A minibinder against an Alteromonadales DNA-binding protein

The starting design was a helical minibinder of 93 residues, set against a DNA-binding protein from Alteromonadales, possibly a single domain of it.

Target: MSNKISTSQLAFELSLQFGAIVNIQDLAHLFGVKSKLDKQYIDTLRQKGLKTFKLVDSNKAPHLVLTYDFLEFIRNQMDNR

Starting design: DLFNALKDPKVKKKVRKFRKEFSKEEPDLEIDDEMFIDALKLIGIVILLSGGDPEKAFEVIENNLPDSKKDKKYFKLKKRVVLKVLEEIEEEN

Backbone model:
Amino acid sequence: MSNKISTSQLAFELSLQFGAIVNIQDLAHLFGVKSKLDKQYIDTLRQKGLKTFKLVDSNKAPHLVLTYDFLEFIRNQMDNR
Amino acid sequence: DLFNALKDPKVKKKVRKFRKEFSKEEPDLEIDDEMFIDALKLIGIVILLSGGDPEKAFEVIENNLPDSKKDKKYFKLKKRVVLKVLEEIEEEN
């Protein structure tokens, strides 16, 4: 309880700041990605377990990520030993 | 913790100061200060997720960046600012 906060609690806090749904490009930019993300890189993240979706069926629609799914993705990467 | 500290305007001001100072070494990196602060807040959440271990948080984030010198330089700047801010918070407490 003391030193580790649940993913759900952190997702709630992050959602208050950035919203419950974020564009994958904006999310990558927040981590320091200055390059425009290409489809190959996005597909690589999805193969690692990042869940993404689009609101409309269009090639121009942004790839979106639930804040909870992003944090679970990160936690899984930390725990993957 | 870093995430909650970054809600304080005084801490935001220090972040802008450190970012400006450290980015002199990387003049090609044009950075929006508000987006930089938002990025540090996100890093703060990842640190909390790691149980308060900044180095583990940095490792996970770095392992998932594209292989790009520009992206690596930008993240190095963020790491320097995060570490400096954490040091300042501890000294003020």

The binder's third helix lay across a hydrophobic patch formed by target L10, L14, L30, F31, L71 and I74. Its fourth helix met target Q77 and M78, while its fifth ran beside the target loop from G32 to S35.

Structures and outcomes alike were computed, not measured, so every statement about binding is a prediction. Each trial edited the best design so far, the parent sequence, and its edits were carried forward only if predicted binding improved.

Trial 1 made the binder edits P66I and Y74I. The loop proline had rested on target V33 and Y41, and the tyrosine on target G32 and K34. The pair was predicted to leave the binder about as potent as the parent sequence. I66 only grazed target F31, and I74 kept target K34. Binder L65 took over a backbone hydrogen bond to target Y41 from binder N64, perhaps offsetting the losses.

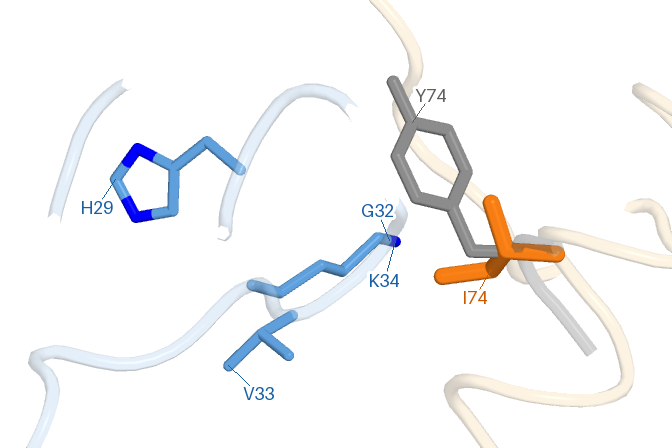
Y74I beside target H29, G32, V33 and K34, with the old side chain gray, the new one orange and target residues blue. Throughout, dashed lines are the polar contacts of just the one model drawn; a bond that most other predictions lack is treated as absent in the text.

Trial 2 combined L42F and K78Q. The leucine, in the third helix, had lain against target L14, L30 and F31, and the lysine, in the fifth, against F31. The predicted binding call was essentially no change. F42 kept the leucine's partners and reached target F70, suggesting room for an aromatic ring, while Q78 merely brushed target G32.

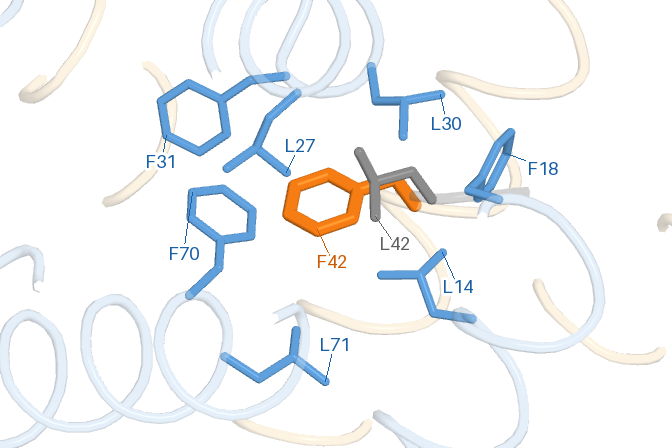
L42F among target L14, L30, F31 and F70.

Trial 3 introduced K41R, N64D and F75W. Binder K41 had touched target Q17, and F75 had grazed target F31. Binder N64 had hydrogen-bonded to target Y41 and K48 and leaned on target F73. With these edits in place, predicted binding fell sharply. No reliable pose emerged, so the cause was uncertain, although a charge at a partly enclosed site or a bulkier ring could have been costly.

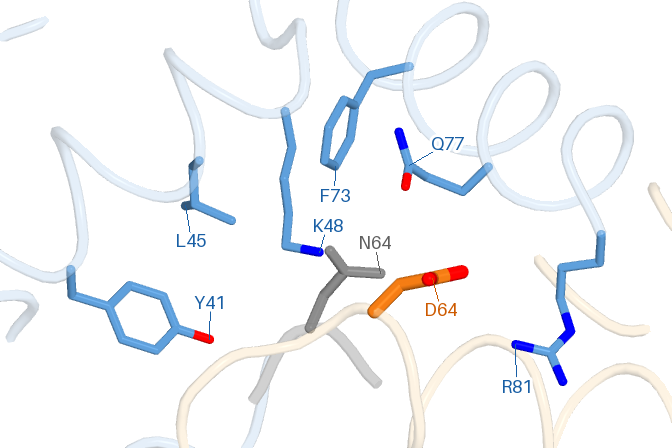
N64D near target Y41, K48 and F73.

Trial 4 placed L42D, V46L and L49F in the third helix. L42 had covered target L14, L30 and F31, V46 had skimmed target F31, I74 and M78, and L49 had met target L10, L71, I74 and R75. The edits were expected to make the binder less potent. L46 settled on target I74 and F49 added target T7 and M78, but D42 retained only L30. A carboxylate in a hydrophobic patch was a likely liability.

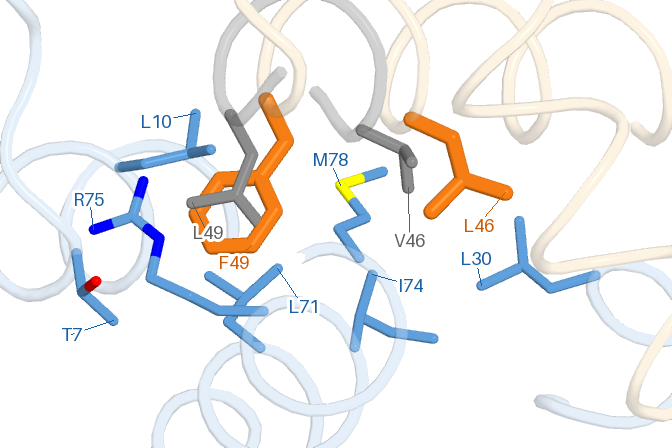
L49F and V46L near target L10, L71, I74 and M78.

Trial 5 paired two loop edits, G51T and P66L. The glycine had scarcely reached target N3, and the proline had sat on target V33 and Y41. The predicted call was a large loss. The complex could not be modelled with confidence. Glycine permits unusual backbone angles and proline restricts them, so either edit may have reshaped a loop.

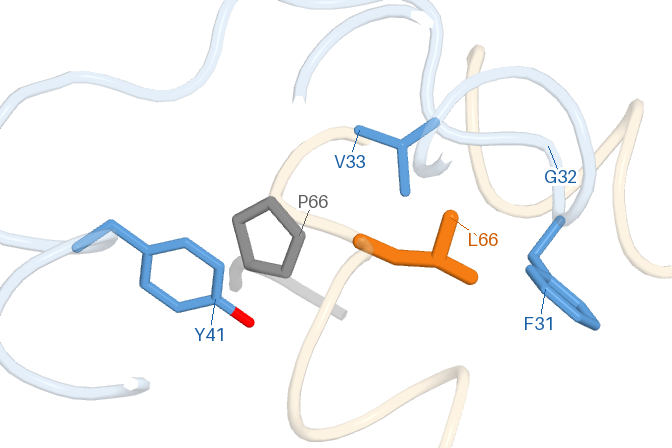
P66L beside target F31, V33 and Y41.

Trial 6 tested K41R and I61V, where the lysine had touched target Q17 and the fourth-helix isoleucine target F31. Predicted binding stayed roughly level. R41 hardly reached Q17, and V61 shifted to target L30. Both edits preserved side-chain character, and the arginine now seemed an unlikely sole cause of the loss in trial 3.

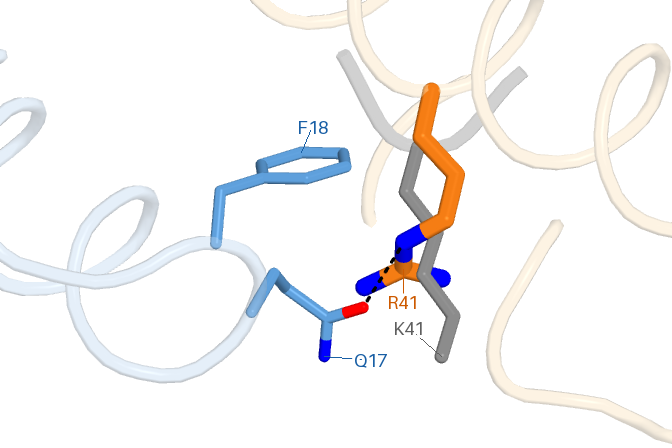
K41R near target Q17 and F18.

Trial 7 joined L49F with D71N. Binder L49 had packed against target L10, L71, I74 and R75. Binder D71 had touched target V33 and hydrogen-bonded to the K34 and S35 backbone and the S35 side chain. The modelled binder was less potent than the parent sequence. N71 exchanged that network for a backbone bond to V33, probably because an amide accepts hydrogen bonds less well than a carboxylate. F49 added target M78, but binder L42 and I45 lost target F31 and L71 respectively, so the ring may also have displaced its helix.

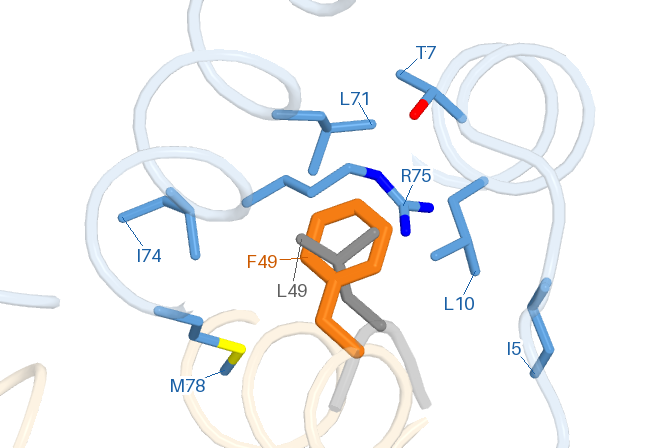
L49F among target L10, L71, I74, R75 and M78.

Trial 8 made Y74R and K78M in the fifth helix. The tyrosine had lain on target G32 and K34, and the lysine on target F31. The predicted call was a large gain, and the variant became the parent sequence. R74 kept G32, while binder M78 spread across target L30, F31 and G32. Binder L29 and E30 also engaged target H29. Methionine plausibly suited this nonpolar edge better than lysine or glutamine, though its share could not be separated from the arginine's.

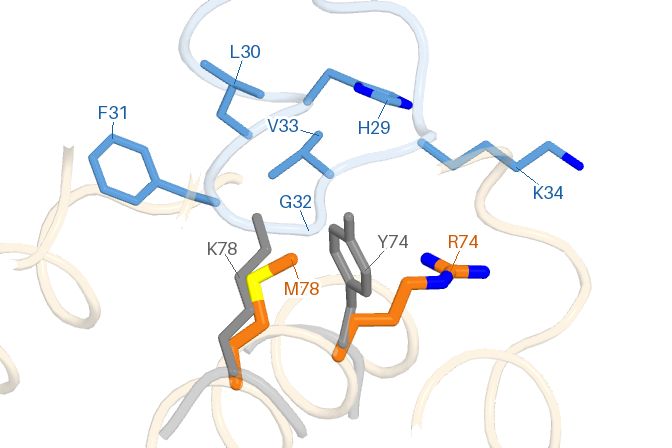
K78M and Y74R along target L30, F31, G32 and K34.

Trial 9 brought together N63E, L65K and P66I. N63 had lightly touched target K48, L65 had skimmed target F31, V33 and Y41, and P66 had packed on target V33, L37 and Y41. Predicted binding fell steeply, and no dependable pose was found. P66I had been tolerated in trial 1, on another background, which cast some suspicion on the lysine placed near hydrophobic residues.

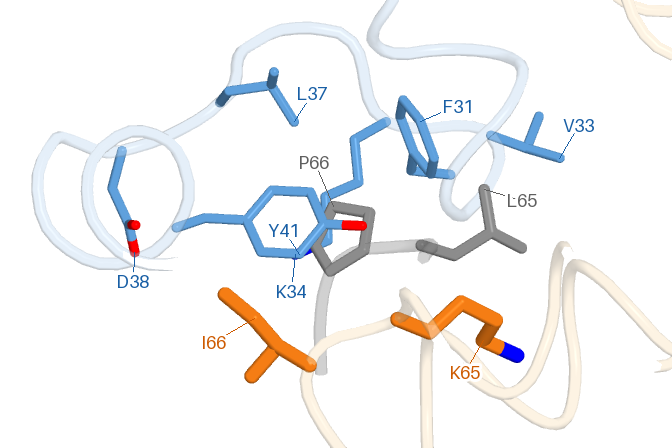
P66I and L65K near target F31, V33, L37 and Y41.

Trial 10 introduced A39I and I61M. The third-helix alanine had faced target L30, and the isoleucine target F31. The edits were predicted to render the binder far less potent. Both new residues kept those partners, but binder I43 lost target F31, and binder L29 and E30 lost target H29. Extra bulk at position 39 may have wedged the surfaces apart.

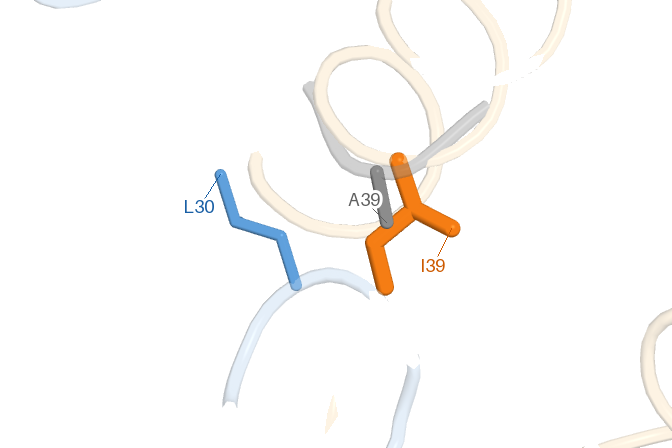
A39I facing target L30.

Trial 11 combined D38K, L48A and N63D. Binder D38 had touched target F18, L48 had covered target I5 and L10, and N63 had grazed target K48. The predicted call was a gain, and all three edits were carried forward. K38 stayed on F18, A48 kept only L10, and D63 formed a backbone hydrogen bond with target K48. Lysine may have suited the aromatic ring, and aspartate the basic surroundings, but neither was tested alone.

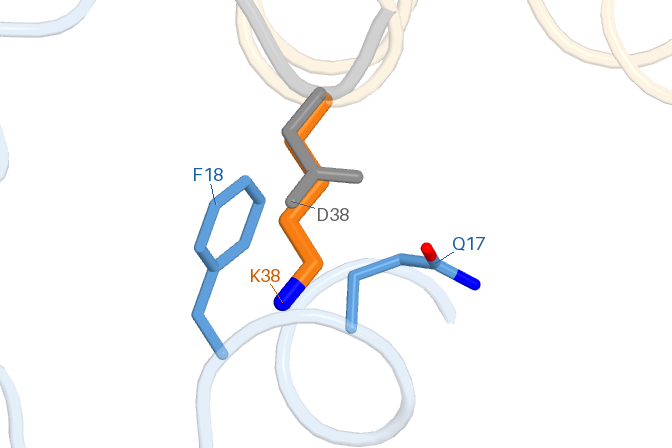
D38K beside target Q17 and F18.

Trial 12 made F3N, V46E and L49V. F3, in the first helix, had leaned on target E13, V46 had brushed target I74 and M78, and L49 had spanned target L10, L71, I74, R75 and M78. Predicted binding dropped a long way, leaving no trustworthy pose. Shortening the leucine while placing a charge nearby probably undermined the hydrophobic centre, and removing the phenylalanine may have compounded this.

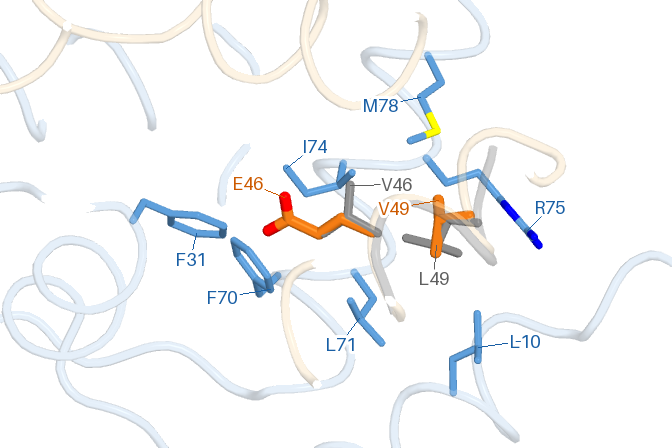
L49V and V46E, overlaid on the parent's pose, near target L10, L71, I74 and M78.

Trial 13 tested K38N and A39S, whose predecessors had touched target F18 and L30 respectively. The variant was expected to be about as potent as the parent sequence. Both contacts survived, N38 hydrogen-bonded to target Q17, and S39 to the target L30 backbone. The new bonds may only have repaid the cost of shedding water.

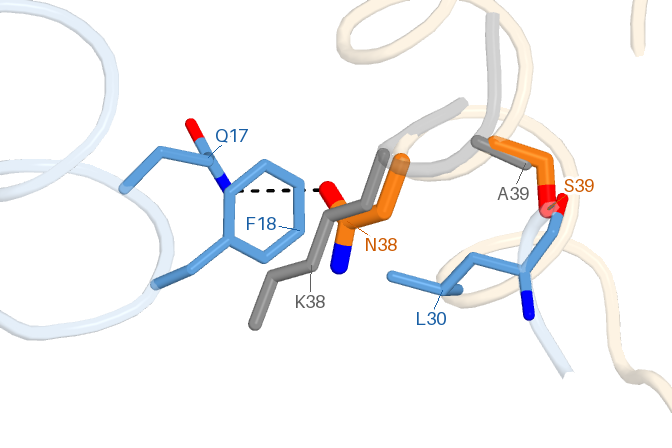
K38N and A39S near target Q17, F18 and L30.

Trial 14 paired L42A with L49M. L42 had nestled among target L14, F18, L30 and F31, and L49 among target L10, L71, I74, R75 and M78. The predicted call was a loss. M49 kept all its partners, whereas A42 could hardly reach any, making a cavity at position 42 the likelier cause.

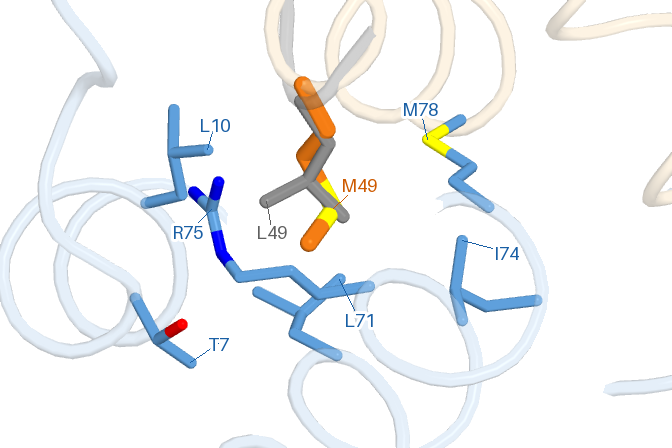
L49M among target L10, L71, I74, R75 and M78.

Trial 15 introduced the loop edits D28G and P66M. Binder D28 had made a backbone hydrogen bond with target K34, and P66 had lain on target V33, L37 and Y41. Predicted binding fell markedly. G28 kept the bond, but M66 left the proline's partners for target F31, and binder L29 and E30 came away from target H29. Both loops may have become too flexible.

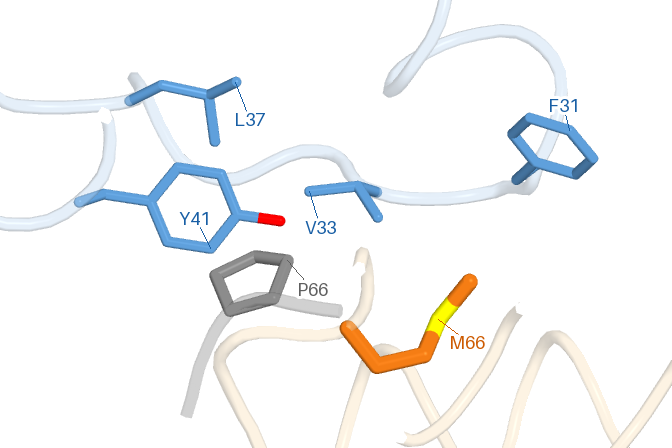
P66M near target F31, V33, L37 and Y41.

Trial 16 combined L42I, V60I and P66V. L42 had contacted target L14, F18, L30 and F31, V60 target I74, Q77 and M78, and P66 target V33, L37 and Y41. The modelled binder was much less potent. I60 added target R81, but I42 lost L14 and L30, and V66 held only V33. Branching close to the backbone apparently fitted these two sites poorly, even with hydrophobicity preserved.

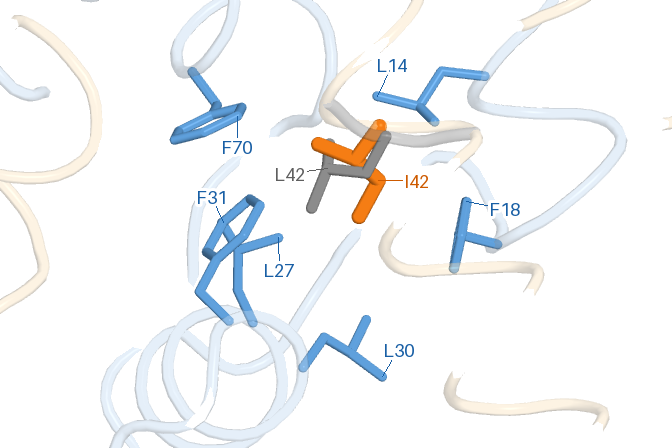
L42I among target L14, F18, L30 and F31.

Trial 17 made A39M and A57L. A39 had faced target L30, and A57, in the fourth helix, had just reached target M78. The predicted call was a loss. M39 found no new partner, L57 only skimmed target I74 and M78, and binder I43 again lost target F31. Together with the isoleucine and serine variants, this suggested little room at position 39.

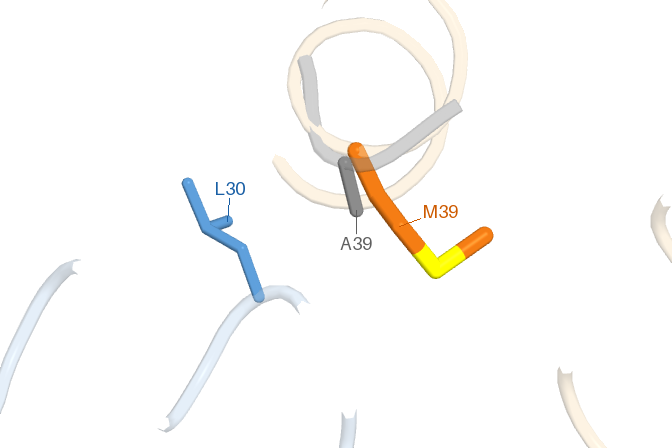
A39M facing target L30.

Trial 18 brought in K38F, I45K and F75Y. K38 had touched target F18, I45 had packed against target L10, E13, L14 and L71, and F75 against target F31. Predicted binding fell. F38 added target L30, and K45 formed a salt bridge with E13 but lost L71, while Y75 loosened from F31. The ion pair probably did not compensate for the weakened nonpolar packing.

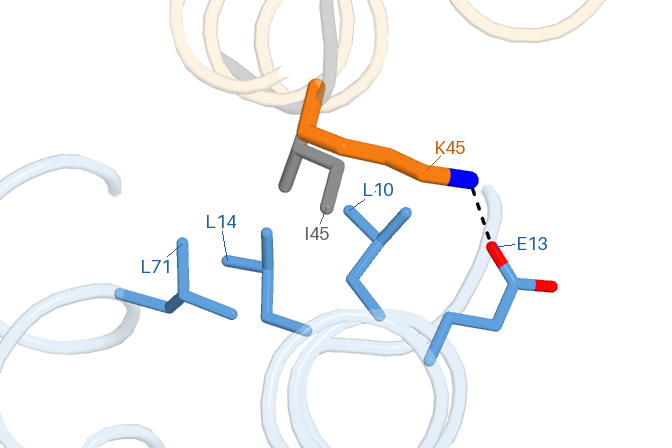
I45K among target L10, E13, L14 and L71.

Trial 19 paired K41Y with E59L. The lysine had hydrogen-bonded to target Q17, and the fourth-helix glutamate had no lasting target contact. The edits were predicted to make the binder more potent, and both were kept. Binder Y41 lay across target E13, L14 and Q17, hydrogen-bonding to the backbone and side chain of E13, while L59 packed on target R81. Both plausibly extended the buried surface at the rim.

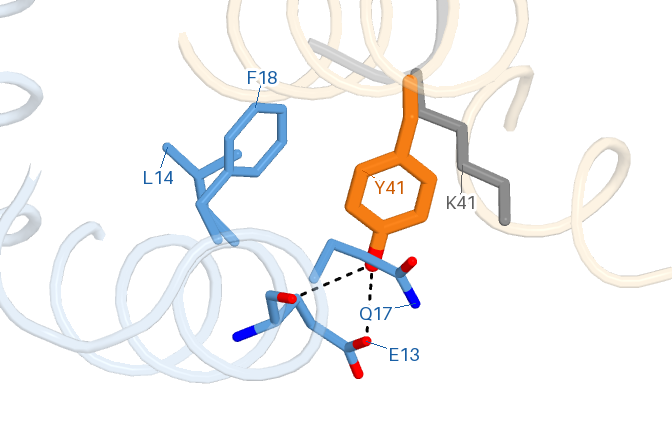
K41Y beside target E13, L14 and Q17.

That variant was the best overall, carrying D38K, K41Y, L48A, E59L, N63D, Y74R and K78M. It had a confidently modelled interface and was predicted to bind far better than the starting design.

Final design: DLFNALKDPKVKKKVRKFRKEFSKEEPDLEIDDEMFIKALYLIGIVIALSGGDPEKAFLVIEDNLPDSKKDKKRFKLMKRVVLKVLEEIEEEN

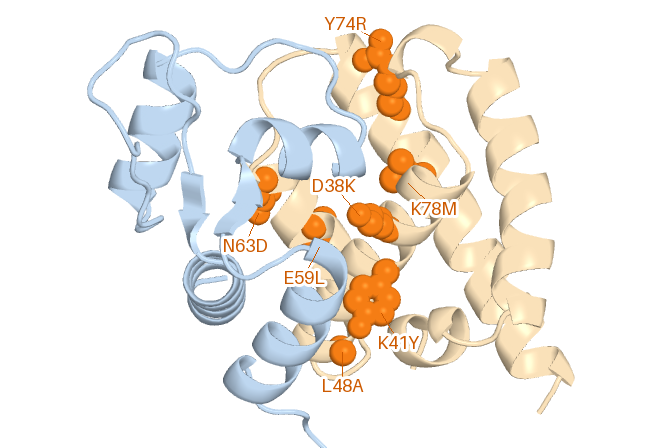
The final complex, with the target pale blue, the binder pale orange and the side chains that differ from the start as orange spheres.

The predictions favored a well-fitted hydrophobic centre, with binder L42, I45 and L49 covering target L10, L14, L30, F31, L71 and I74, supported by binder V60 and I61. Binder position 42 suited leucine or phenylalanine, and position 39 a residue as small as alanine or serine. Along the target loop, the models favored binder P66 for packing and D71 for hydrogen bonding, with N64 bonded to target Y41 and K48.

The predicted gains came at the edges, always from grouped edits. The largest came from binder R74 with M78, although the methionine's contacts did not persist in the final model. The others came from binder K38 with A48 and D63, the last eventually forming a salt bridge with target R81, and from binder Y41 with L59. The predictions argued against charges at binder positions 42, 45 and 46, a cavity at 42, bulk at 39 and, in most settings, replacing the proline at 66.